The binder covers a largely helical surface of an immunity protein 35 domain-containing protein from Nocardia, where acidic side chains lie beside leucines, an isoleucine and a tryptophan. All structures and binding effects here are calculated, and none is measured.

Target sequence: MWSEAADLELLMDRLAAAGVAMLLRVDVERFDAGRPHWTVLLSGPALYPDNTIRVDAHGLGTGITRGLQRLREHDGDWEWLDDWV

Starting nanobody, numbered sequentially rather than by an antibody scheme: QVQLVESGGGLVQAGGSLRLSCAASRRSLSKYNVAWFRQAPGKEREFVAKISAHSGVTTYGDSVKGRFTISRDKGKNTVYLQMDSLKPEDTAVYYCAATRPLELLSPTDDYAYWGQGTQVTVSS

Folding the sequences together gives this model.
Amino acid sequence: MWSEAADLELLMDRLAAAGVAMLLRVDVERFDAGRPHWTVLLSGPALYPDNTIRVDAHGLGTGITRGLQRLREHDGDWEWLDDWV
Amino acid sequence: QVQLVESGGGLVQAGGSLRLSCAASRRSLSKYNVAWFRQAPGKEREFVAKISAHSGVTTYGDSVKGRFTISRDKGKNTVYLQMDSLKPEDTAVYYCAATRPLELLSPTDDYAYWGQGTQVTVSS
């Protein structure tokens, strides 16, 4: 159970070291409506300016995967993301 | 895709030990969540142990906790299941399974890749 949380912590720390903040949020309104209620937001200095990546998904894992796939397409040293997605 | 092959099964007396191996080809297992499952005749498949892709955190089924140890040898691209204090109830086909790091954050804990299984028989 908590093994997945430990891996997520490692990922979030590695992203922070690379200048990317990751915010994970559940939206109550979208949840109640049966819509994609998980938001994954990638931001920070490595994505400056106005290159914020937002993914809304029905599941946390899906949201993170899609967010990282989009990050992989950005300029910078993102090849290490291949170990995660 | 990754291909998994289990080995190390066999016949052992109660109280004995065995070490199962799960070897991968085509891909490194170091990037995968890896688990052992087992299935005895006429029973549903049972979770035994898992080791996470990156942190190496381990989790065990209640029936094997304290007796079995899962571990990873990154140098040999192999995951092991050390089984000690074996009981006749541990008799089963043991399967190795693997999936990508973030797949287990999904609502379903399905593993994408499975080996063919190895038989473990514990005599009383």

At the start, the binder's CDR1 touches target Asp83, and CDR2 lies mainly along the helix bearing target Ser3, Glu4, Ala6 and Asp7. CDR3 reaches from target Glu4 to Gly61, Ile64 and the C-terminal residues around Trp84. Every change below is made in the binder.

The first mutant is Ser55→Tyr, in CDR2. The serine packs on target Ala6 and hydrogen-bonds to Asp7 through both backbone and side chain. Predicted recognition of the target is poorer than in the starting design. The mutant has no reliable placement, perhaps because a bulky ring cannot hold a hydroxyl as close to the backbone as serine does.

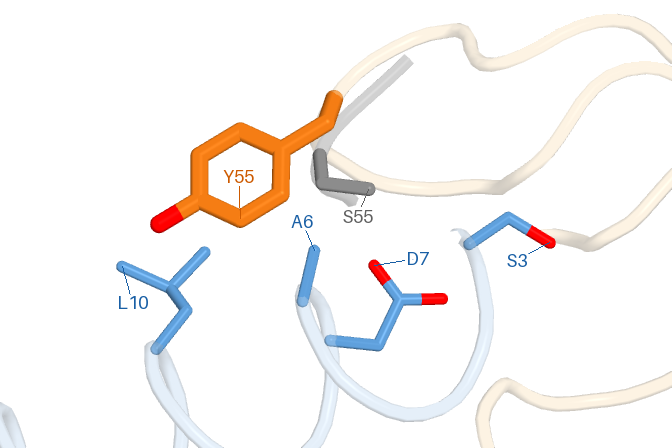
Ser55→Tyr near target Ala6 and Asp7, with the old side chain in gray, the new one in orange and target residues in blue. Dashes in these pictures mark polar contacts in a single prediction; the text goes by what most predictions agree on, which may be fewer bonds.

Leu102→Ile alters a CDR3 residue that packs on target Ile64 and Trp84. The computed binding outlook is likely negative. No dependable pose emerges. Both side chains are equally large and nonpolar, so isoleucine's branch next to the backbone may be the difficulty.

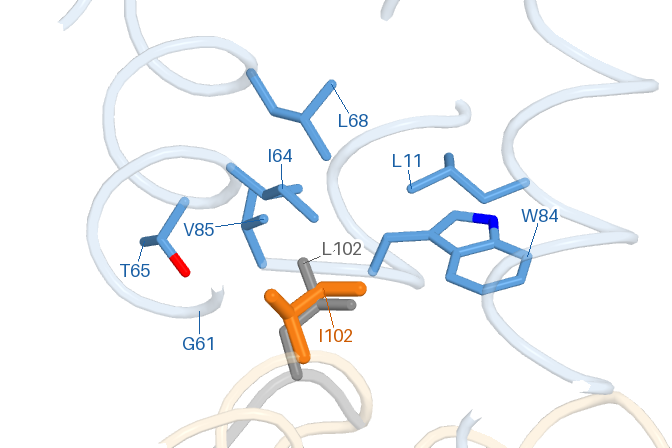
Leu102→Ile with target Ile64, Thr65, Trp84 and Val85.

Lys50→Leu replaces a CDR2 lysine that forms a salt bridge with target Glu4. Predicted affinity is essentially unchanged. The leucine only grazes target Ser3, but binder Asn33 and the Leu102 backbone now hydrogen-bond to Glu4, which may offset the lost bridge. Binder Val57 also gains target Ala6, while Leu102 loses Ile64. The starting design stays in place.

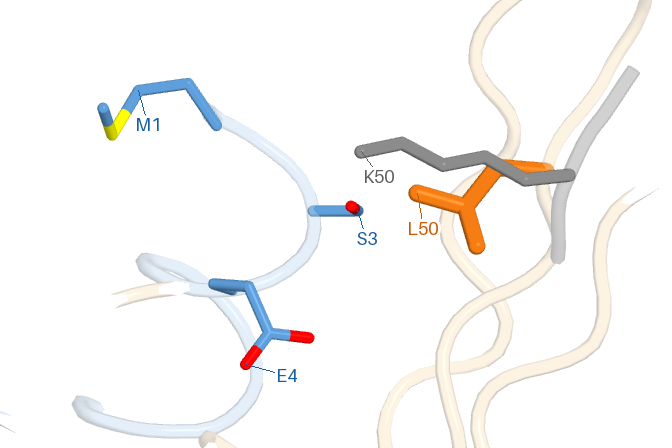
Lys50→Leu beside target Ser3 and Glu4.

Ala53→His + Arg100→Leu changes two loops. The CDR2 alanine's backbone hydrogen-bonds to target Asp7, and the CDR3 arginine bonds to the backbone of target Asp82 and Val85. Per the model, the pair probably impairs recognition severely. The complex cannot be placed with confidence. Leucine's side chain cannot donate hydrogen bonds and histidine may crowd the helix, but their effects cannot be separated.

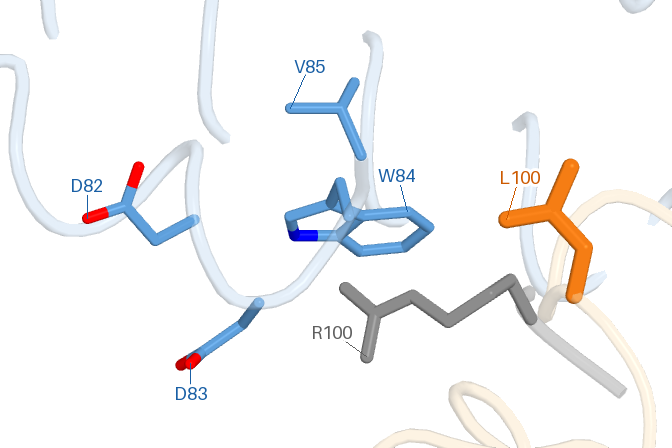
Arg100→Leu, laid onto the earlier design's pose, with target Asp82 through Val85.

Pro101→Trp changes a CDR3 residue that packs only on target Trp84. Against the starting design, modelled binding is superior. The tryptophan packs on target Asp7, Leu8, Leu11 and Trp84 and hydrogen-bonds to the Trp84 backbone. Its broad ring probably fills a mostly nonpolar space between the first helix and the C-terminal end that proline leaves open. Nearby, binder Lys31 shifts its packing from target Asp83 to Trp84, and Ser30 settles on Asp83. This becomes the best design so far.

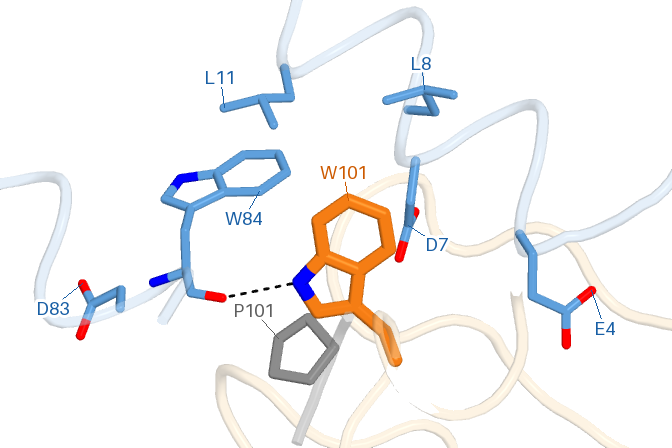
Pro101→Trp among target Asp7, Leu8, Leu11 and Trp84.

Asn33→Thr, in CDR1, replaces a residue that now hydrogen-bonds to target Glu4. The swap is expected to leave a much weaker binder than the best design so far. No convincing pose is found. The shorter, branched threonine may reach Glu4 less easily with these particular neighbors.

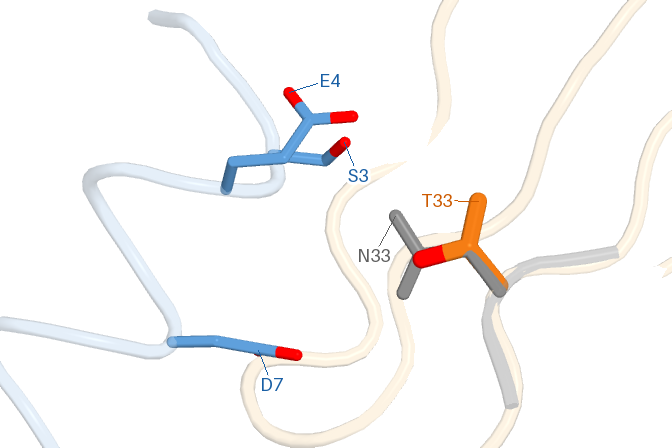
Asn33→Thr, laid onto the earlier design's pose, near target Glu4 and Asp7.

Ser30→Arg changes the CDR1 serine resting on target Asp83. In this mutant, predicted recognition is poorer than in the best design so far. The arginine does form a salt bridge with Asp83, but binder Lys31 slips from target Trp84 back to Asp83. A solvent-exposed charge pair may not repay that lost packing.

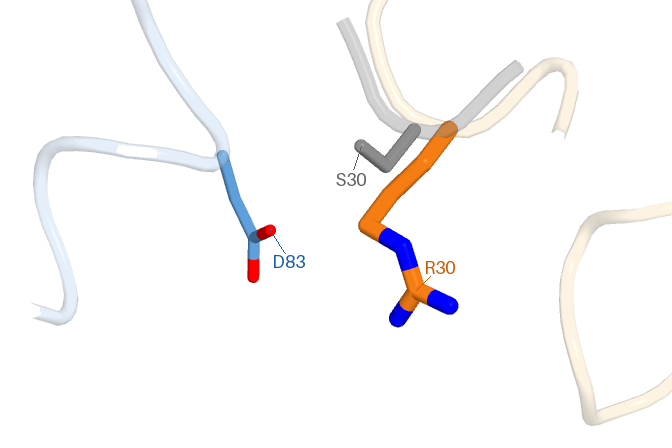
Ser30→Arg beside target Asp83.

Thr99→Ile alters a CDR3 residue with no lasting target contact. The computed binding outlook is likely positive. Isoleucine also stays off the target, yet binder Leu102 gains packing on target Val85, Leu105 packs on Gly61, and Ser30 bonds to the Asp83 backbone. Binder Ser52 loses its bond to target Asp7. The benefit seems indirect, perhaps from firmer nonpolar support for the loop. Ile99 joins Trp101 in the best design so far.

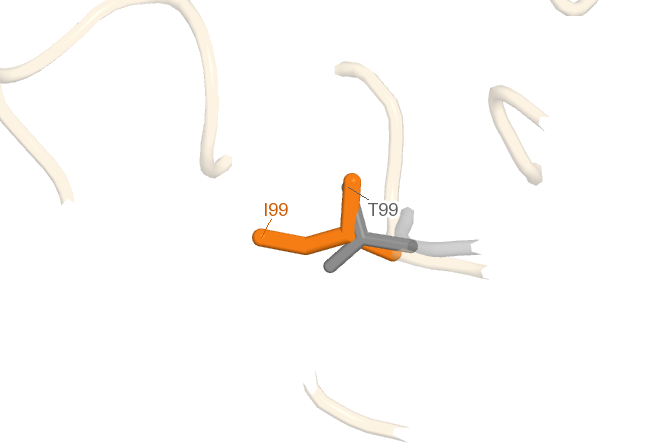
Thr99→Ile, with no target residue close enough to be drawn.

Ser55→Trp returns to the serine that touches target Ala6 and bonds to Asp7. Predicted affinity is reduced. Tryptophan keeps the Ala6 packing and the backbone bond, but loses the side-chain bond to Asp7, even as binder Ser52 regains its own. Together with the tyrosine result, this suggests a position suited to a small hydrogen-bond donor.

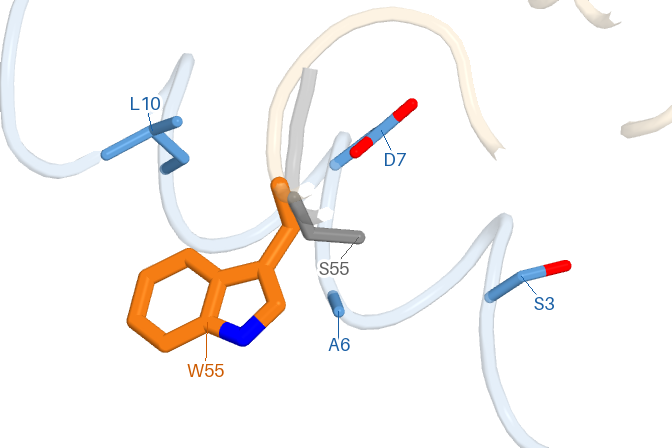
Ser55→Trp near target Ala6 and Asp7.

Trp101→Pro restores the original residue in place of the ring touching target Asp7, Leu8, Leu11 and Trp84. Per the model, it probably impairs recognition greatly. The mutant has no trustworthy pose, although proline allowed one in the starting design. With Ile99 present, the interface appears to depend heavily on the tryptophan.

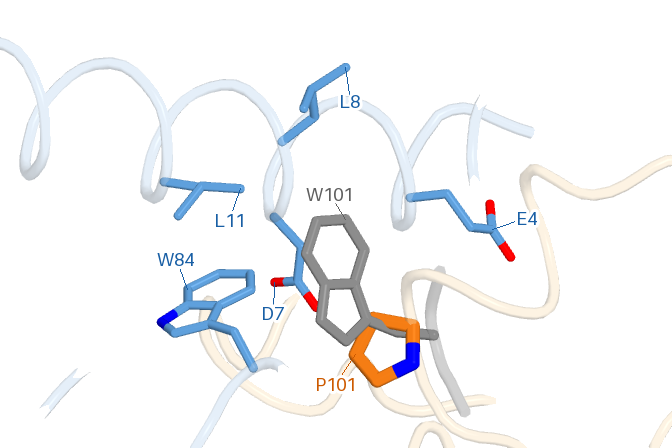
Trp101→Pro among target Asp7, Leu8, Leu11 and Trp84.

Trp101→Asn puts a small amide at the same site, between the target's leucines and Trp84. Against the best design so far, modelled binding is far inferior. Again the placement is uncertain. Asparagine can donate a hydrogen bond, but presumably lacks the nonpolar surface to span this space.

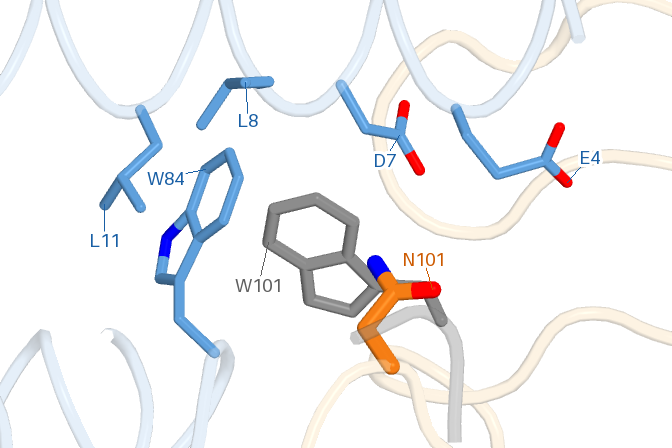
Trp101→Asn, laid onto the earlier design's pose, with target Leu8, Leu11 and Trp84.

Asn33→Thr + Ala53→Tyr replaces the asparagine bonded to target Glu4 and the alanine whose backbone bonds to Asp7. The pair is expected to give a stronger binder. Thr33 keeps the Glu4 bond, while Tyr53 only brushes Asp7. Binder Ser52 bonds to target Asp7 again and His54 packs on Asp83, though Ser30 loses a bond to Asp83 and Leu105 leaves Gly61.

The contacts do not clearly explain the gain. Thr33 fared badly earlier, but both Tyr53 and Ile99 were absent then, so its effect seems to depend on context and neither new change can take sole credit. Both are carried forward.

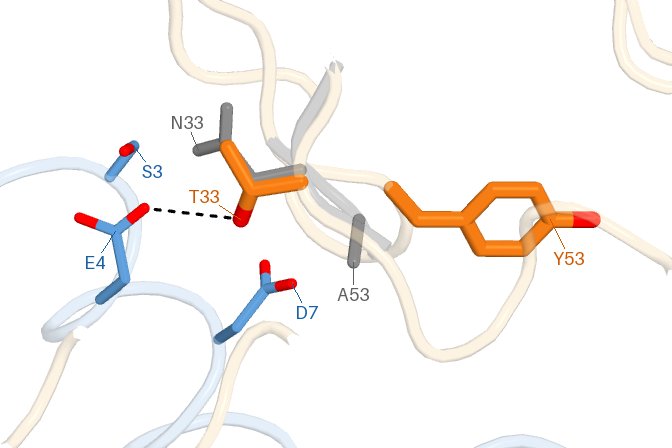
Asn33→Thr + Ala53→Tyr with target Ser3, Glu4 and Asp7.

Ser106→Asp changes a CDR3 serine that hydrogen-bonds to the backbone of target Leu60 and Gly61. Predicted recognition is improved over the best design so far. Aspartate keeps those bonds, adds bonds to the backbone and side chain of target Thr62, and packs on Gly59 and Gly61. Binder Leu105 moves from target Glu4 to Gly61. Target Leu60 begins a helix, where free backbone NH groups and a partial positive charge welcome a carboxylate, so Asp106 probably acts as a helix cap. It is kept.

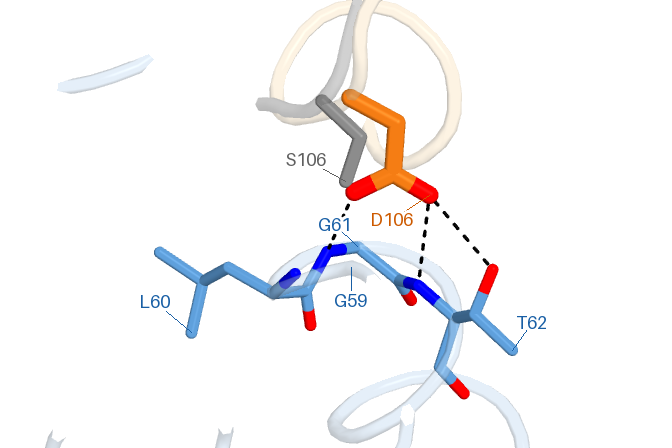
Ser106→Asp beside target Gly59, Leu60, Gly61 and Thr62.

Val57→Pro alters a CDR2 residue packed on target Met1, Ser3 and Ala6. The computed binding outlook is likely negative. Proline keeps Ser3 and Ala6 but loses Met1, and binder His54 loses both its packing and its backbone bond to target Asp7. Proline's constrained backbone may distort the loop that grips this aspartate.

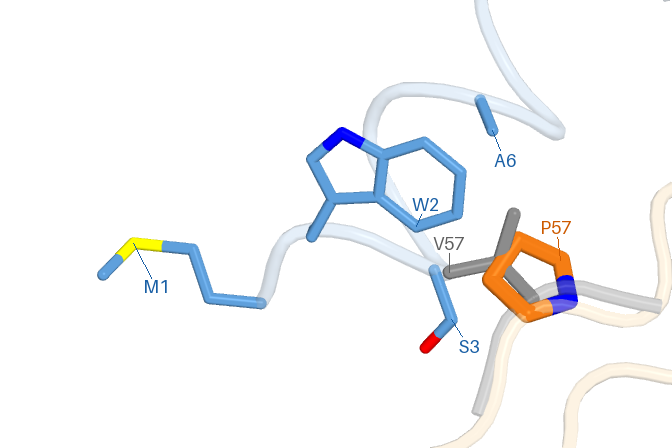
Val57→Pro near target Met1, Ser3 and Ala6.

Thr33→Tyr replaces the CDR1 threonine bonded to target Glu4. Predicted affinity is sharply reduced. Tyrosine packs on and hydrogen-bonds to target Ser3, Glu4 and Asp7, yet other contacts give way: binder Ser52 leaves target Ser3, His54 loses its backbone bond to Asp7, and Lys31 loses its bond to the Asp82 backbone. The ring probably makes its own contacts by displacing its neighbors.

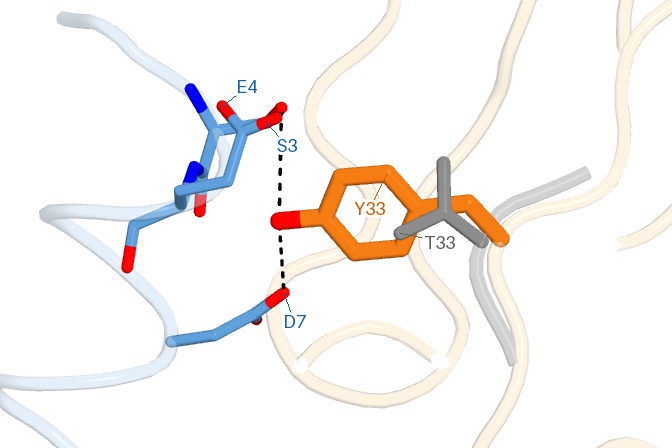
Thr33→Tyr against target Ser3, Glu4 and Asp7.

Val57→Tyr + Trp101→Arg changes the valine on target Met1, Ser3 and Ala6 and the tryptophan on Asp7, Leu8, Leu11 and Trp84. Per the model, the pair probably weakens recognition drastically. Tyr57 trades Met1 for Asp7. Arg101 forms a salt bridge with Asp7 and still packs on Trp84, but touches neither leucine, and binder Thr33 loses its bond to target Glu4. Lost leucine packing would fit the other results at position 101, though Tyr57 may share the blame.

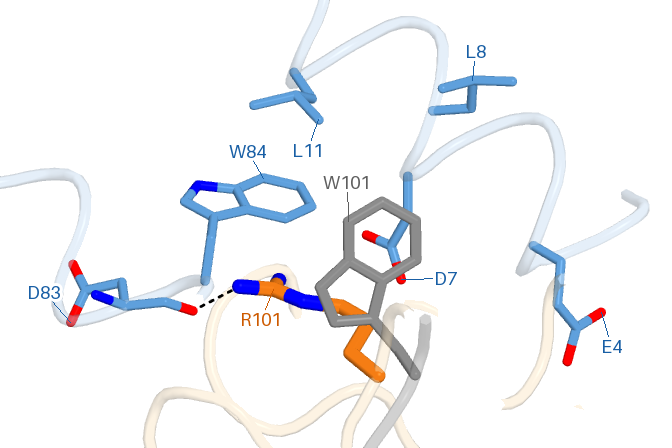
Trp101→Arg among target Asp7, Leu8, Leu11 and Trp84.

The best design overall carries Asn33→Thr + Ala53→Tyr + Thr99→Ile + Pro101→Trp + Ser106→Asp. It has a confidently modelled interface and is predicted to bind far better than the starting design.

Final sequence: QVQLVESGGGLVQAGGSLRLSCAASRRSLSKYTVAWFRQAPGKEREFVAKISYHSGVTTYGDSVKGRFTISRDKGKNTVYLQMDSLKPEDTAVYYCAAIRWLELLDPTDDYAYWGQGTQVTVSS

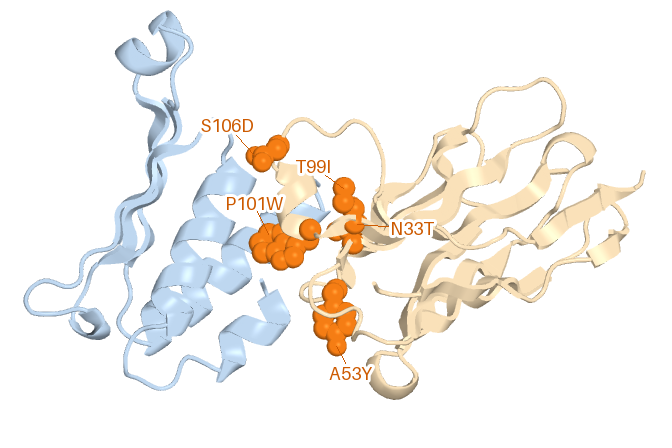
The final complex, with the target in pale blue, the binder in pale orange and the side chains that differ from the start as orange spheres.

For this target, the predictions favor a binder with tryptophan at 101, spanning target Leu8, Leu11 and Trp84. They prefer leucine to isoleucine at 102, against target Ile64, Thr65 and Val85, and aspartate to serine at 106, at the start of the target's Leu60 helix. Isoleucine at 99 appears to help without touching the target.

Around target Glu4 and Asp7, the favored design uses compact hydrogen-bond donors: serines at binder positions 52 and 55, and threonine at 33, the last favored only alongside Tyr53 and Ile99. Binder Val57 covers the target's N-terminus, while Ser30, Lys31 and His54 hold its C-terminal end. The salt bridge from binder Lys50 appears replaceable.

The predictions argue against large aromatics at 33 or 55, proline at 57, and small or polar residues at 101. New salt bridges are no guarantee on this acidic surface: the mutants that gain one, through arginine at 30 or 101, also lose nonpolar packing and are predicted to bind less well.